# Side-chain swaps in a minibinder for lumazine synthase

The target is 6,7-dimethyl-8-ribityllumazine synthase.

Target sequence: MTDTPHIMVVDARVHEDIADELARGAVAELDRAGATHIRYGVPGCLELPAAIMYAIRSMDFFTARKRFDGYVALGCVIRGETTRYETICAESARGLQDLALRYSLAVGNGILTVENREQAWARANVGSVNMGGRAARACLDMIDLKRKFRLYPR

Starting minibinder: SMSKKEIREMEALLRKLQGMSLEERIAFLKKNPGERRLFLKFVRAVEEADDEEQQKLFGAIAFMLDVMKDPKEFKQLVAEAEKLE

Computed backbone of the complex, before any changes:
Amino acid sequence: MTDTPHIMVVDARVHEDIADELARGAVAELDRAGATHIRYGVPGCLELPAAIMYAIRSMDFFTARKRFDGYVALGCVIRGETTRYETICAESARGLQDLALRYSLAVGNGILTVENREQAWARANVGSVNMGGRAARACLDMIDLKRKFRLYPR
Amino acid sequence: SMSKKEIREMEALLRKLQGMSLEERIAFLKKNPGERRLFLKFVRAVEEADDEEQQKLFGAIAFMLDVMKDPKEFKQLVAEAEKLE
């Protein structure tokens, strides 16, 4: 008996065209795998870990609700767009990793950290690198691994 | 489910409860049956929400998490509010 995975997809709404392409790739991969999802937008990459933490905490408050089995975080940070490039990249990644380790979460990280928009598009493009789709696949693979260890969603 | 107006009213209620202790929140809901009913409607709507309704309610849920903080106290508040019905 196989439970259908239920995925939180959260994207940062900076560079919206890139974010939309990442989401398109992620959703396509989840659909292909038969997973269900709910998509949320947040203002920027620093808010991605907080949004996932909101979902985790919500599950402690509302125990009757359908639980997320995994998380896909999407975003794009381009060097030179802000004076805080290194901080945004490091803190968003650290936040996601801290949540993944602390709560044994299946997290697919689709945050692009690039030098320019050309690099961002090359990685986001569903027809080429498809980093959104790769993040979704990583999330699904980690769900599978957690199930082998009989770990339940948190 | 909840209308847009009811969601705004719930957010206004959360602002009133912000900073109160559990005992103060119980007393507030005891004195304000309309707001108690709205609070319980919100809790039920979140628990019964399908995927689309959950997305619609997400902002209000996030605000409630900031206000309530402790799931044990939240559950006690719900139970006390239900007793008053």
């Amino acid at each position: 008996m196989t439970d259908t995975p239920h995925i939180m997809v959260v994207d940062a709404r900076v560079h919206e065209d890139i974010a939309d392409e990442l989401a398109r790739g992620a959703v396509a991969e989840l659909d292909r795998a038969g997973a269900t999802h709910i998509r949320y937008g947040v203002p920027g990459c620093l808010e991605l870990p907080a949004a996932i933490m909101y979902a985790i905490r919500s599950m402690d408050f509302f125990t009757a609700r359908k639980r997320f089995d995994g998380y896909v975080a999407l975003g794009c940070v381009i060097r030179g767009e802000t004076t805080r490039y290194e901080t945004i990249c490091a803190e968003s990644a650290r936040g996601l990793q801290d949540l993944a380790l602390r709560y044994s979460l299946a997290v697919g990280n689709g945050i692009l950290t690039v030098e320019n928009r050309e690099q961002a598009w090359a990685r986001a493009n569903v027809g080429s690198v498809n980093m959104g789709g790769r993040a979704a696949r990583a999330c699904l693979d980690m769900i599978d691994l957690k199930r082998k260890f009989r770990l339940y969603p948190r | 489910s909840m209308s847009k107006k009811e969601i705004r009213e719930m957010e206004a209620l959360l602002r009133k409860l912000q900073g109160m202790s559990l005992e103060e929140r119980i007393a507030f809901l005891k004195k304000n049956p309309g707001e108690r009913r709205l609070f319980l409607k919100f809790v039920r709507a979140v628990e019964e929400a399908d995927d689309e309704e959950q997305q619609k309610l997400f902002g209000a849920i996030a605000f409630m998490l900031d206000v309530m903080k402790d799931p044990k106290e939240f559950k006690q508040l719900v139970a006390e509010a239900e007793k008053l019905e």

Nothing here was tested in the lab: all structures and binding effects are a model's predictions.

## F74H

What happens when histidine replaces F74 in the binder's fifth helix?

The modelled interaction gets weaker. F74 rests against target F61 and F62, whereas the histidine candidate has no reliable pose. A smaller, more polar ring probably suits these greasy neighbors poorly.

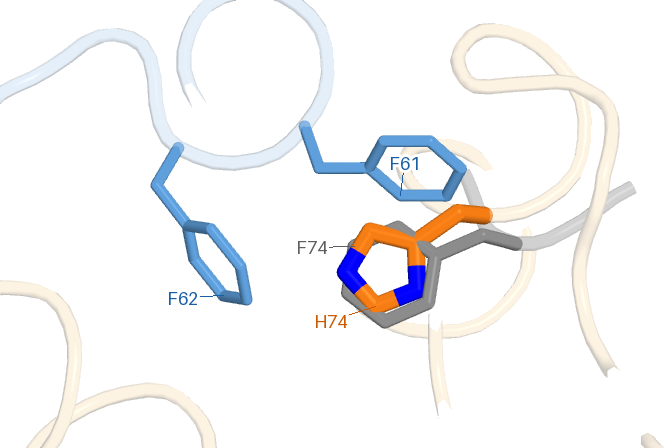
F74H beside target F61 and F62, with the old side chain gray, the new one orange and target residues blue. Dashes in these pictures mark polar contacts in a single prediction; the discussion ignores those that don't recur across predictions.

## A62I and F74H

How does F74H fare alongside A62I in helix 4?

The pair scores below the parent sequence. Binder A62 normally touches target Y54, but this candidate cannot be placed with confidence. Since F74H does that alone, isoleucine's own effect is unknown.

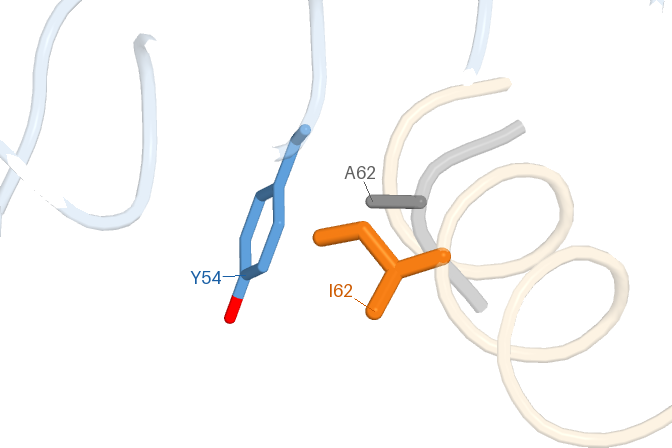
A62I near target Y54.

## D51E

Does lengthening the acidic side chain at binder position 51 matter?

The score is essentially unchanged, and the parent sequence stays. Aspartate and glutamate carry the same charge, and both lie against target I38.

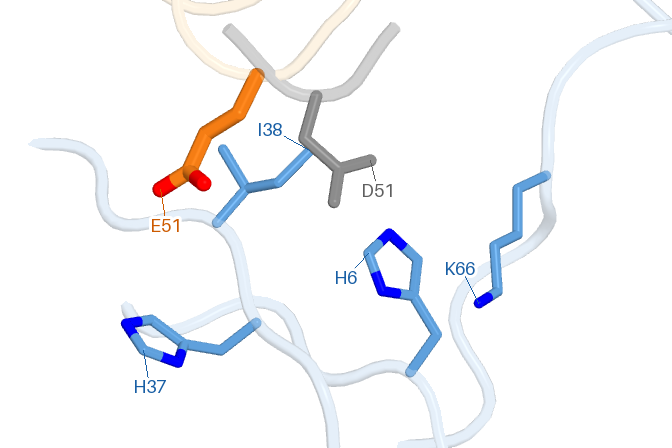
D51E with target H6, H37, I38 and K66.

## L65F

What does an aromatic ring do at position 65 of the binder's fourth helix?

It is computed to be unfavorable. Leucine nestles among target Y54, R57, S58 and F61, with a backbone hydrogen bond to R57. Phenylalanine yields no dependable pose, perhaps because its rigid ring fits that space badly.

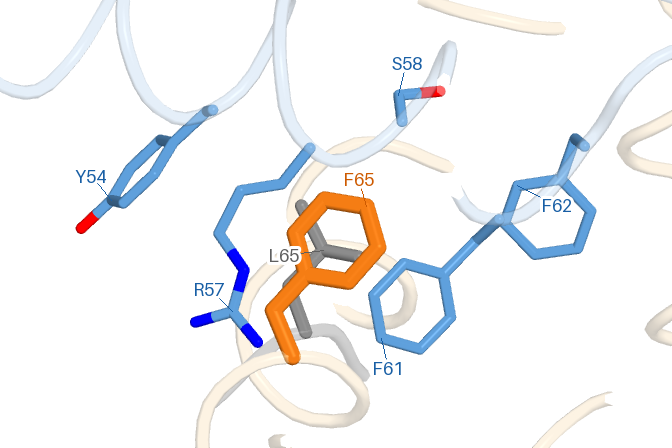
L65F among target Y54, R57, S58, F61 and F62.

## D70P

How does proline fare in the loop before the binder's fifth helix?

This candidate scores below the parent sequence and has no trustworthy pose. D70 only grazes target F61, so direct contacts explain little. Proline may restrict the loop that positions helix 5.

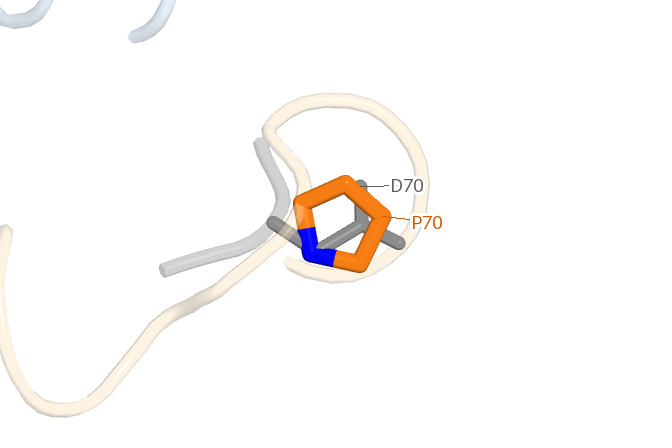
D70P, with no target residue near enough to draw.

## A62V

What follows from swapping binder A62 for valine?

The modelled interaction holds about steady, and the swap is not kept. Valine touches target Y54 as alanine does. Binder V46 and A49 gain backbone hydrogen bonds to target R65, while packing is lost between binder V46 and R65 and between binder Q54 and target I38.

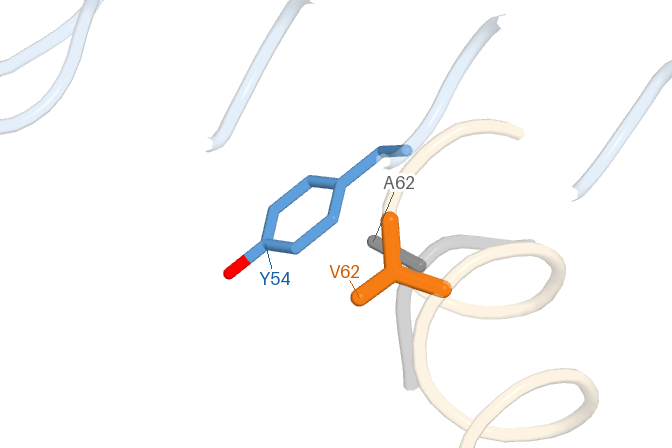
A62V beside target Y54.

## F74L

How does leucine compare with phenylalanine at binder position 74?

Leucine scores below it, leaving the pose uncertain. With histidine also unfavorable, target F61 and F62 seem to prefer a partner that is both large and nonpolar.

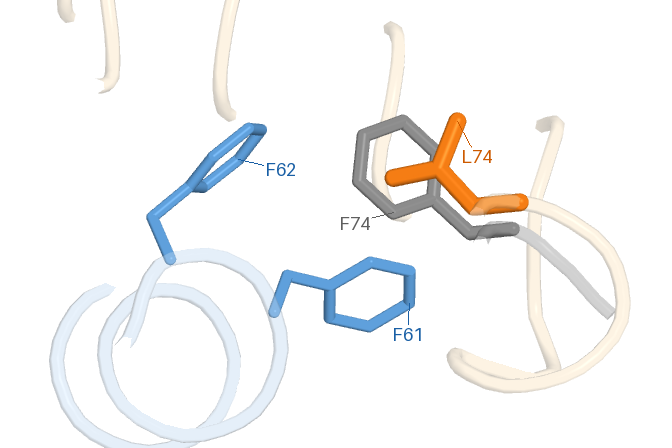
F74L beside target F61 and F62.

## D51E and Q54S

What happens when D51E is paired with Q54S, one turn along helix 4?

The modelled interaction gets much stronger, and this candidate becomes the parent sequence. E51 still meets target I38. Serine keeps glutamine's hydrogen bond to target R65 with less packing. Binder E47 gains contact with target A64, and binder F58 with target A51, while binder M68 and K69 let go of target F61 and R57.

Because D51E alone is neutral, the gain probably comes from serine or the combination. A shorter side chain may let the helix settle closer.

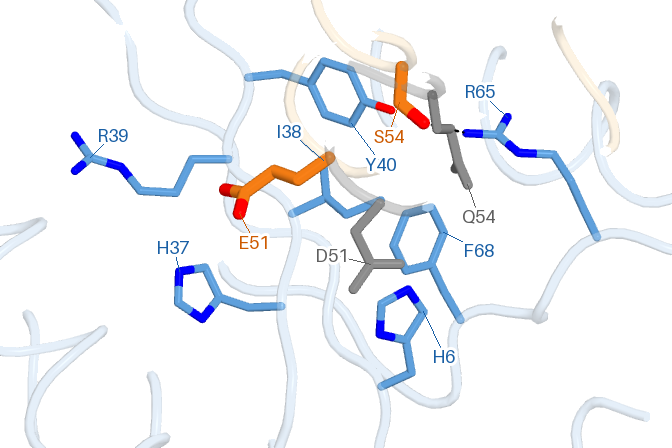
Q54S and D51E with target H6, H37, I38, R39, Y40, R65 and F68.

## K75H

What does histidine do in place of K75 in the binder's fifth helix?

It is computed to be favorable and is carried forward. In the parent sequence, lysine only brushes target D60, F61 and T63. Histidine hydrogen-bonds to the backbone of D60 and F61, plausibly securing this end of the interface.

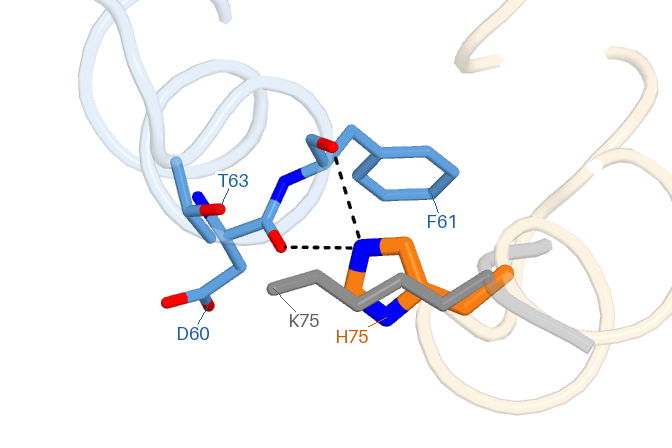
K75H with target D60, F61 and T63.

## V46I

Does one extra carbon at V46, in the binder's third helix, make a difference?

The modelled interaction gets weaker. Valine packs against target F62 and R65 and makes a backbone hydrogen bond to R65. Isoleucine retains that bond and the F62 contact but loses the packing on R65, suggesting a poorer fit.

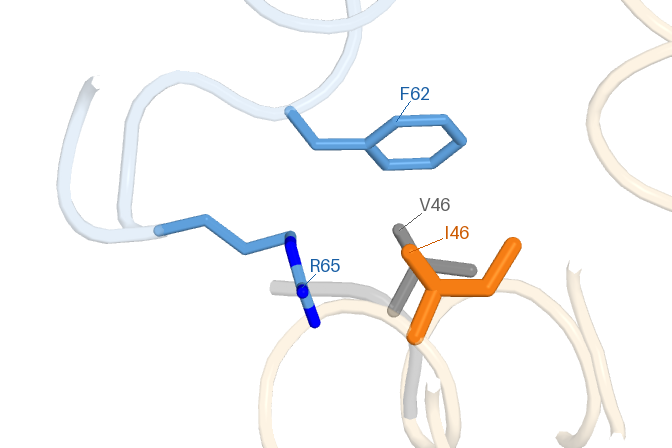
V46I beside target F62 and R65.

## V46P and E47W

How do proline and tryptophan fare side by side in helix 3?

Together they score far below the parent sequence, with no credible pose. Binder V46 and E47 normally cover target F62, R65 and A64 between them. Proline could distort the helix and tryptophan could crowd the surface, but their effects cannot be separated.

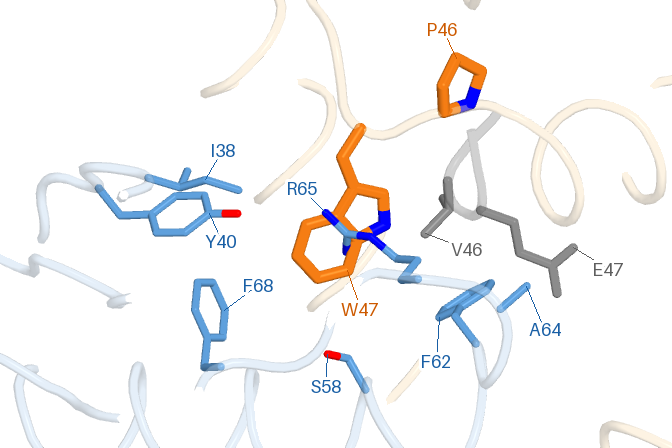
V46P and E47W laid onto the parent sequence's pose, with target I38, Y40, S58, F62, A64, R65 and F68.

## V46M

What about flexible methionine at binder position 46?

The swap is computed to be highly unfavorable. Methionine keeps valine's contacts with target F62 and R65, and binder A49 and K69 even gain backbone hydrogen bonds to target R65 and R57. The contacts do not explain the drop, though both larger residues tried here trail valine.

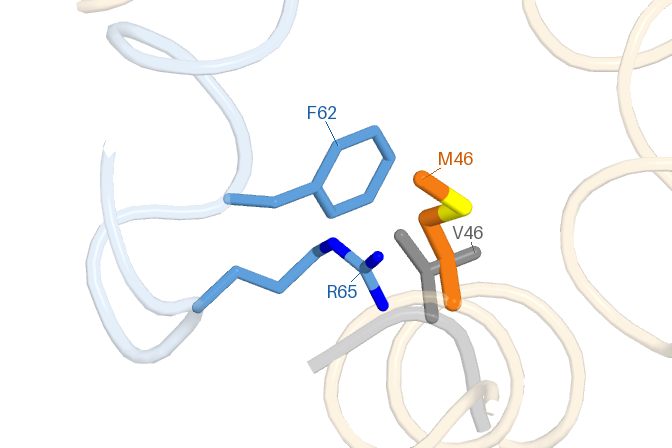
V46M beside target F62 and R65.

## E51D and D70A

What happens when binder position 51 returns to aspartate and loop residue D70 becomes alanine?

The modelled interaction gets much weaker. Position 51 still meets target I38, and position 70 still skims target F61. Binder V46 loses its packing on target R65, and binder F58 on target A51, while binder M68 and K69 regain their earlier contacts. This partly reverses the shift seen with D51E and Q54S, but either swap could be responsible.

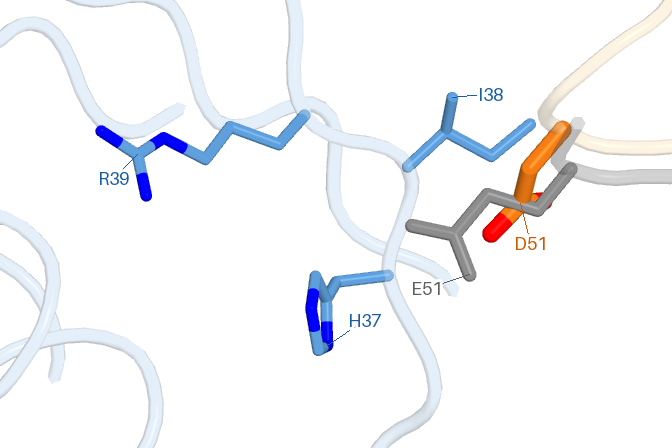
E51D with target H37, I38 and R39.

## F58L and K69R

How does the binder respond to F58L in helix 4 with K69R in the following loop?

The candidate scores below the parent sequence. Phenylalanine spans target Y40, A51 and Y54, but leucine reaches only Y40. Lysine scarcely touches target R57, whereas arginine brings positive charge close to it. Nearby contacts also rearrange, with binder Q55 bonding to the backbone of target G41 instead of R39. Lost packing and repulsion may both contribute.

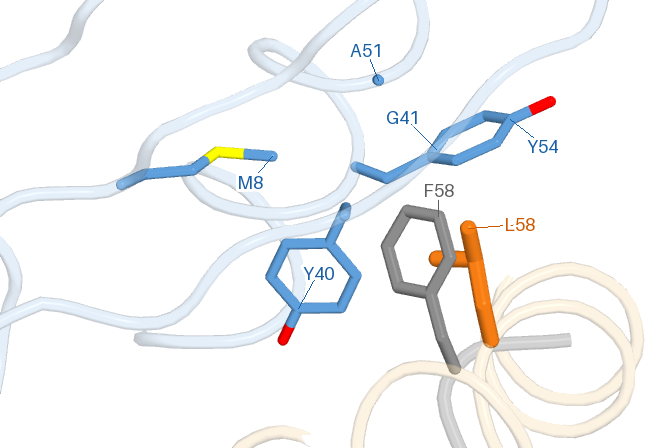
F58L with target M8, Y40, G41, A51 and Y54.

## L65M

How does methionine compare with leucine at binder position 65?

The modelled interaction is weaker. Methionine meets the same target residues, Y54, R57, S58 and F61, and keeps the backbone hydrogen bond, while binder M68 and K69 gain contacts. None of that explains the loss. Leucine's compact, branched shape may simply fit better than a flexible chain or a ring.

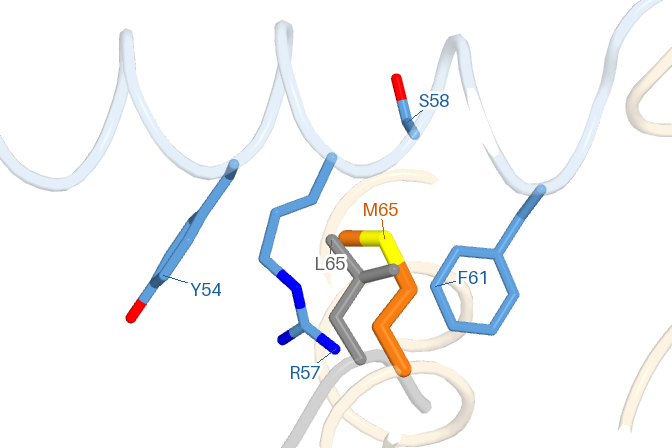
L65M among target Y54, R57, S58 and F61.

## F42Y

What does adding a hydroxyl to F42 in the binder's third helix do?

The result scores far below the parent sequence. Either ring makes only glancing contact with target F62. Binder M68 gains contact with target F61, and binder V46 loses its packing on target R65. The hydroxyl may disturb the binder's own packing, but these contacts hardly account for so large a drop.

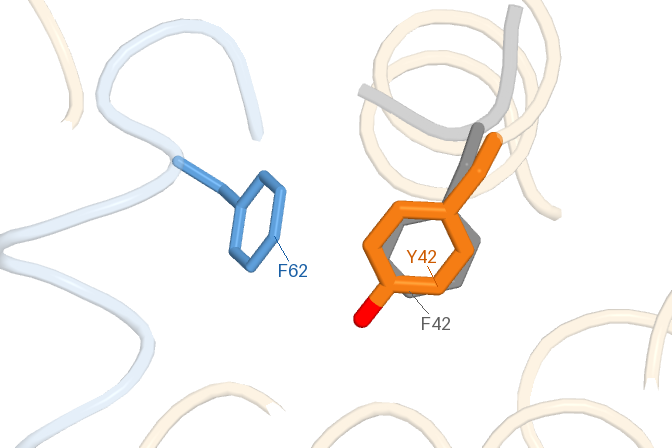
F42Y near target F62.

## A62L and L65S

What if helix 4 gains a leucine at 62 and trades the one at 65 for serine?

This is computed to be very unfavorable, and no convincing pose emerges. Both original residues touch target Y54. Serine would leave much of L65's hydrophobic site unfilled, and the new leucine may crowd Y54, though neither swap is tested alone.

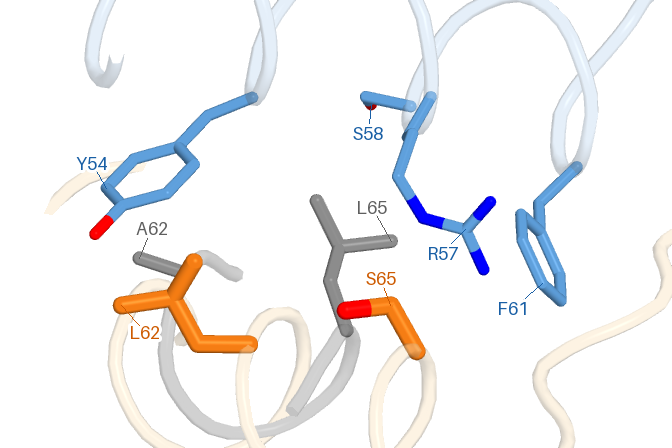
L65S and A62L with target Y54, R57, S58 and F61.

## A60V

What happens when A60 in the binder's fourth helix becomes valine?

The modelled interaction gets stronger, and the swap joins the parent sequence. Neither residue touches the target consistently, but binder F42 now packs against target F62. Valine may act indirectly, adjusting how the binder's helices sit together.

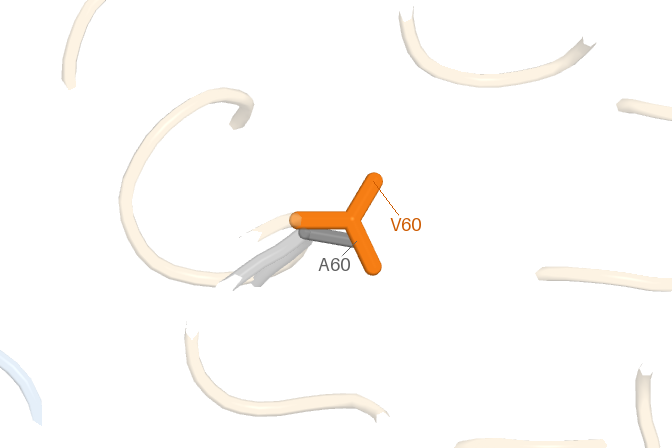
A60V, with no target residue within drawing range.

## Q55M

How does methionine fare in place of Q55 in the binder's fourth helix?

It scores far below the parent sequence. Glutamine hydrogen-bonds to the backbone of target R39 and packs on target Y40, while methionine barely reaches either. Losing the amide probably removes an anchor to this target strand.

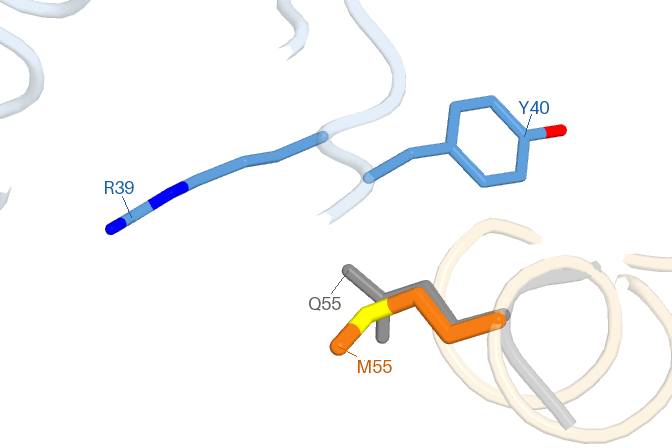
Q55M beside target R39 and Y40.

## The resulting design

The best design carries D51E, Q54S, A60V and K75H. It scores far above the starting minibinder, and its interface is predicted with confidence.

Final sequence: SMSKKEIREMEALLRKLQGMSLEERIAFLKKNPGERRLFLKFVRAVEEADEEESQKLFGVIAFMLDVMKDPKEFHQLVAEAEKLE

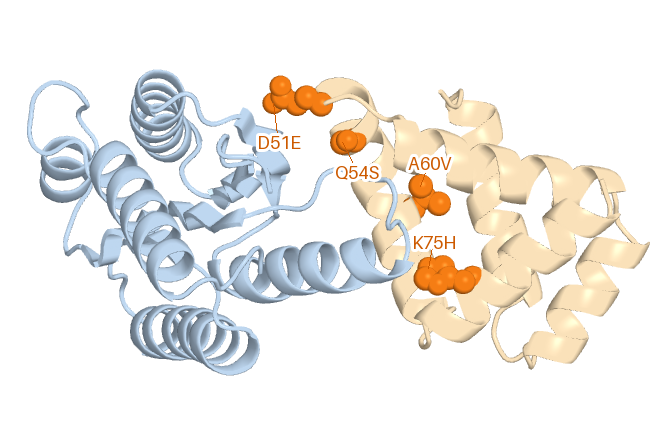
The whole final complex, with the target pale blue, the binder pale orange and side chains changed from the start as orange spheres.

## What this target wants from a binder

The predictions favor closely fitted hydrophobic packing. Binder F42, V43, V46, E47, M64 and F74 surround target F62, with M64, P71 and F74 also covering target F61. Binder F58, A62 and L65 cover target Y54. Single swaps support valine at 46, leucine at 65 and phenylalanine at 42 and 74. Position 62 accepts alanine or valine, and valine is favored at 60, away from the target.

At the edges, the predictions favor well-placed polar groups: binder Q55 bonding to the backbone of target R39, binder H75 to the backbone of target D60 and F61, and a small serine at 54, paired with E51, bonding to target R65.

They argue against larger side chains at binder position 46, a hydroxyl on the ring at 42, proline at 70 and methionine at 55. Less certainly, they discourage shrinking binder F58 or bringing positive charge near target R57. Extra contacts alone do not guarantee a stronger modelled interaction.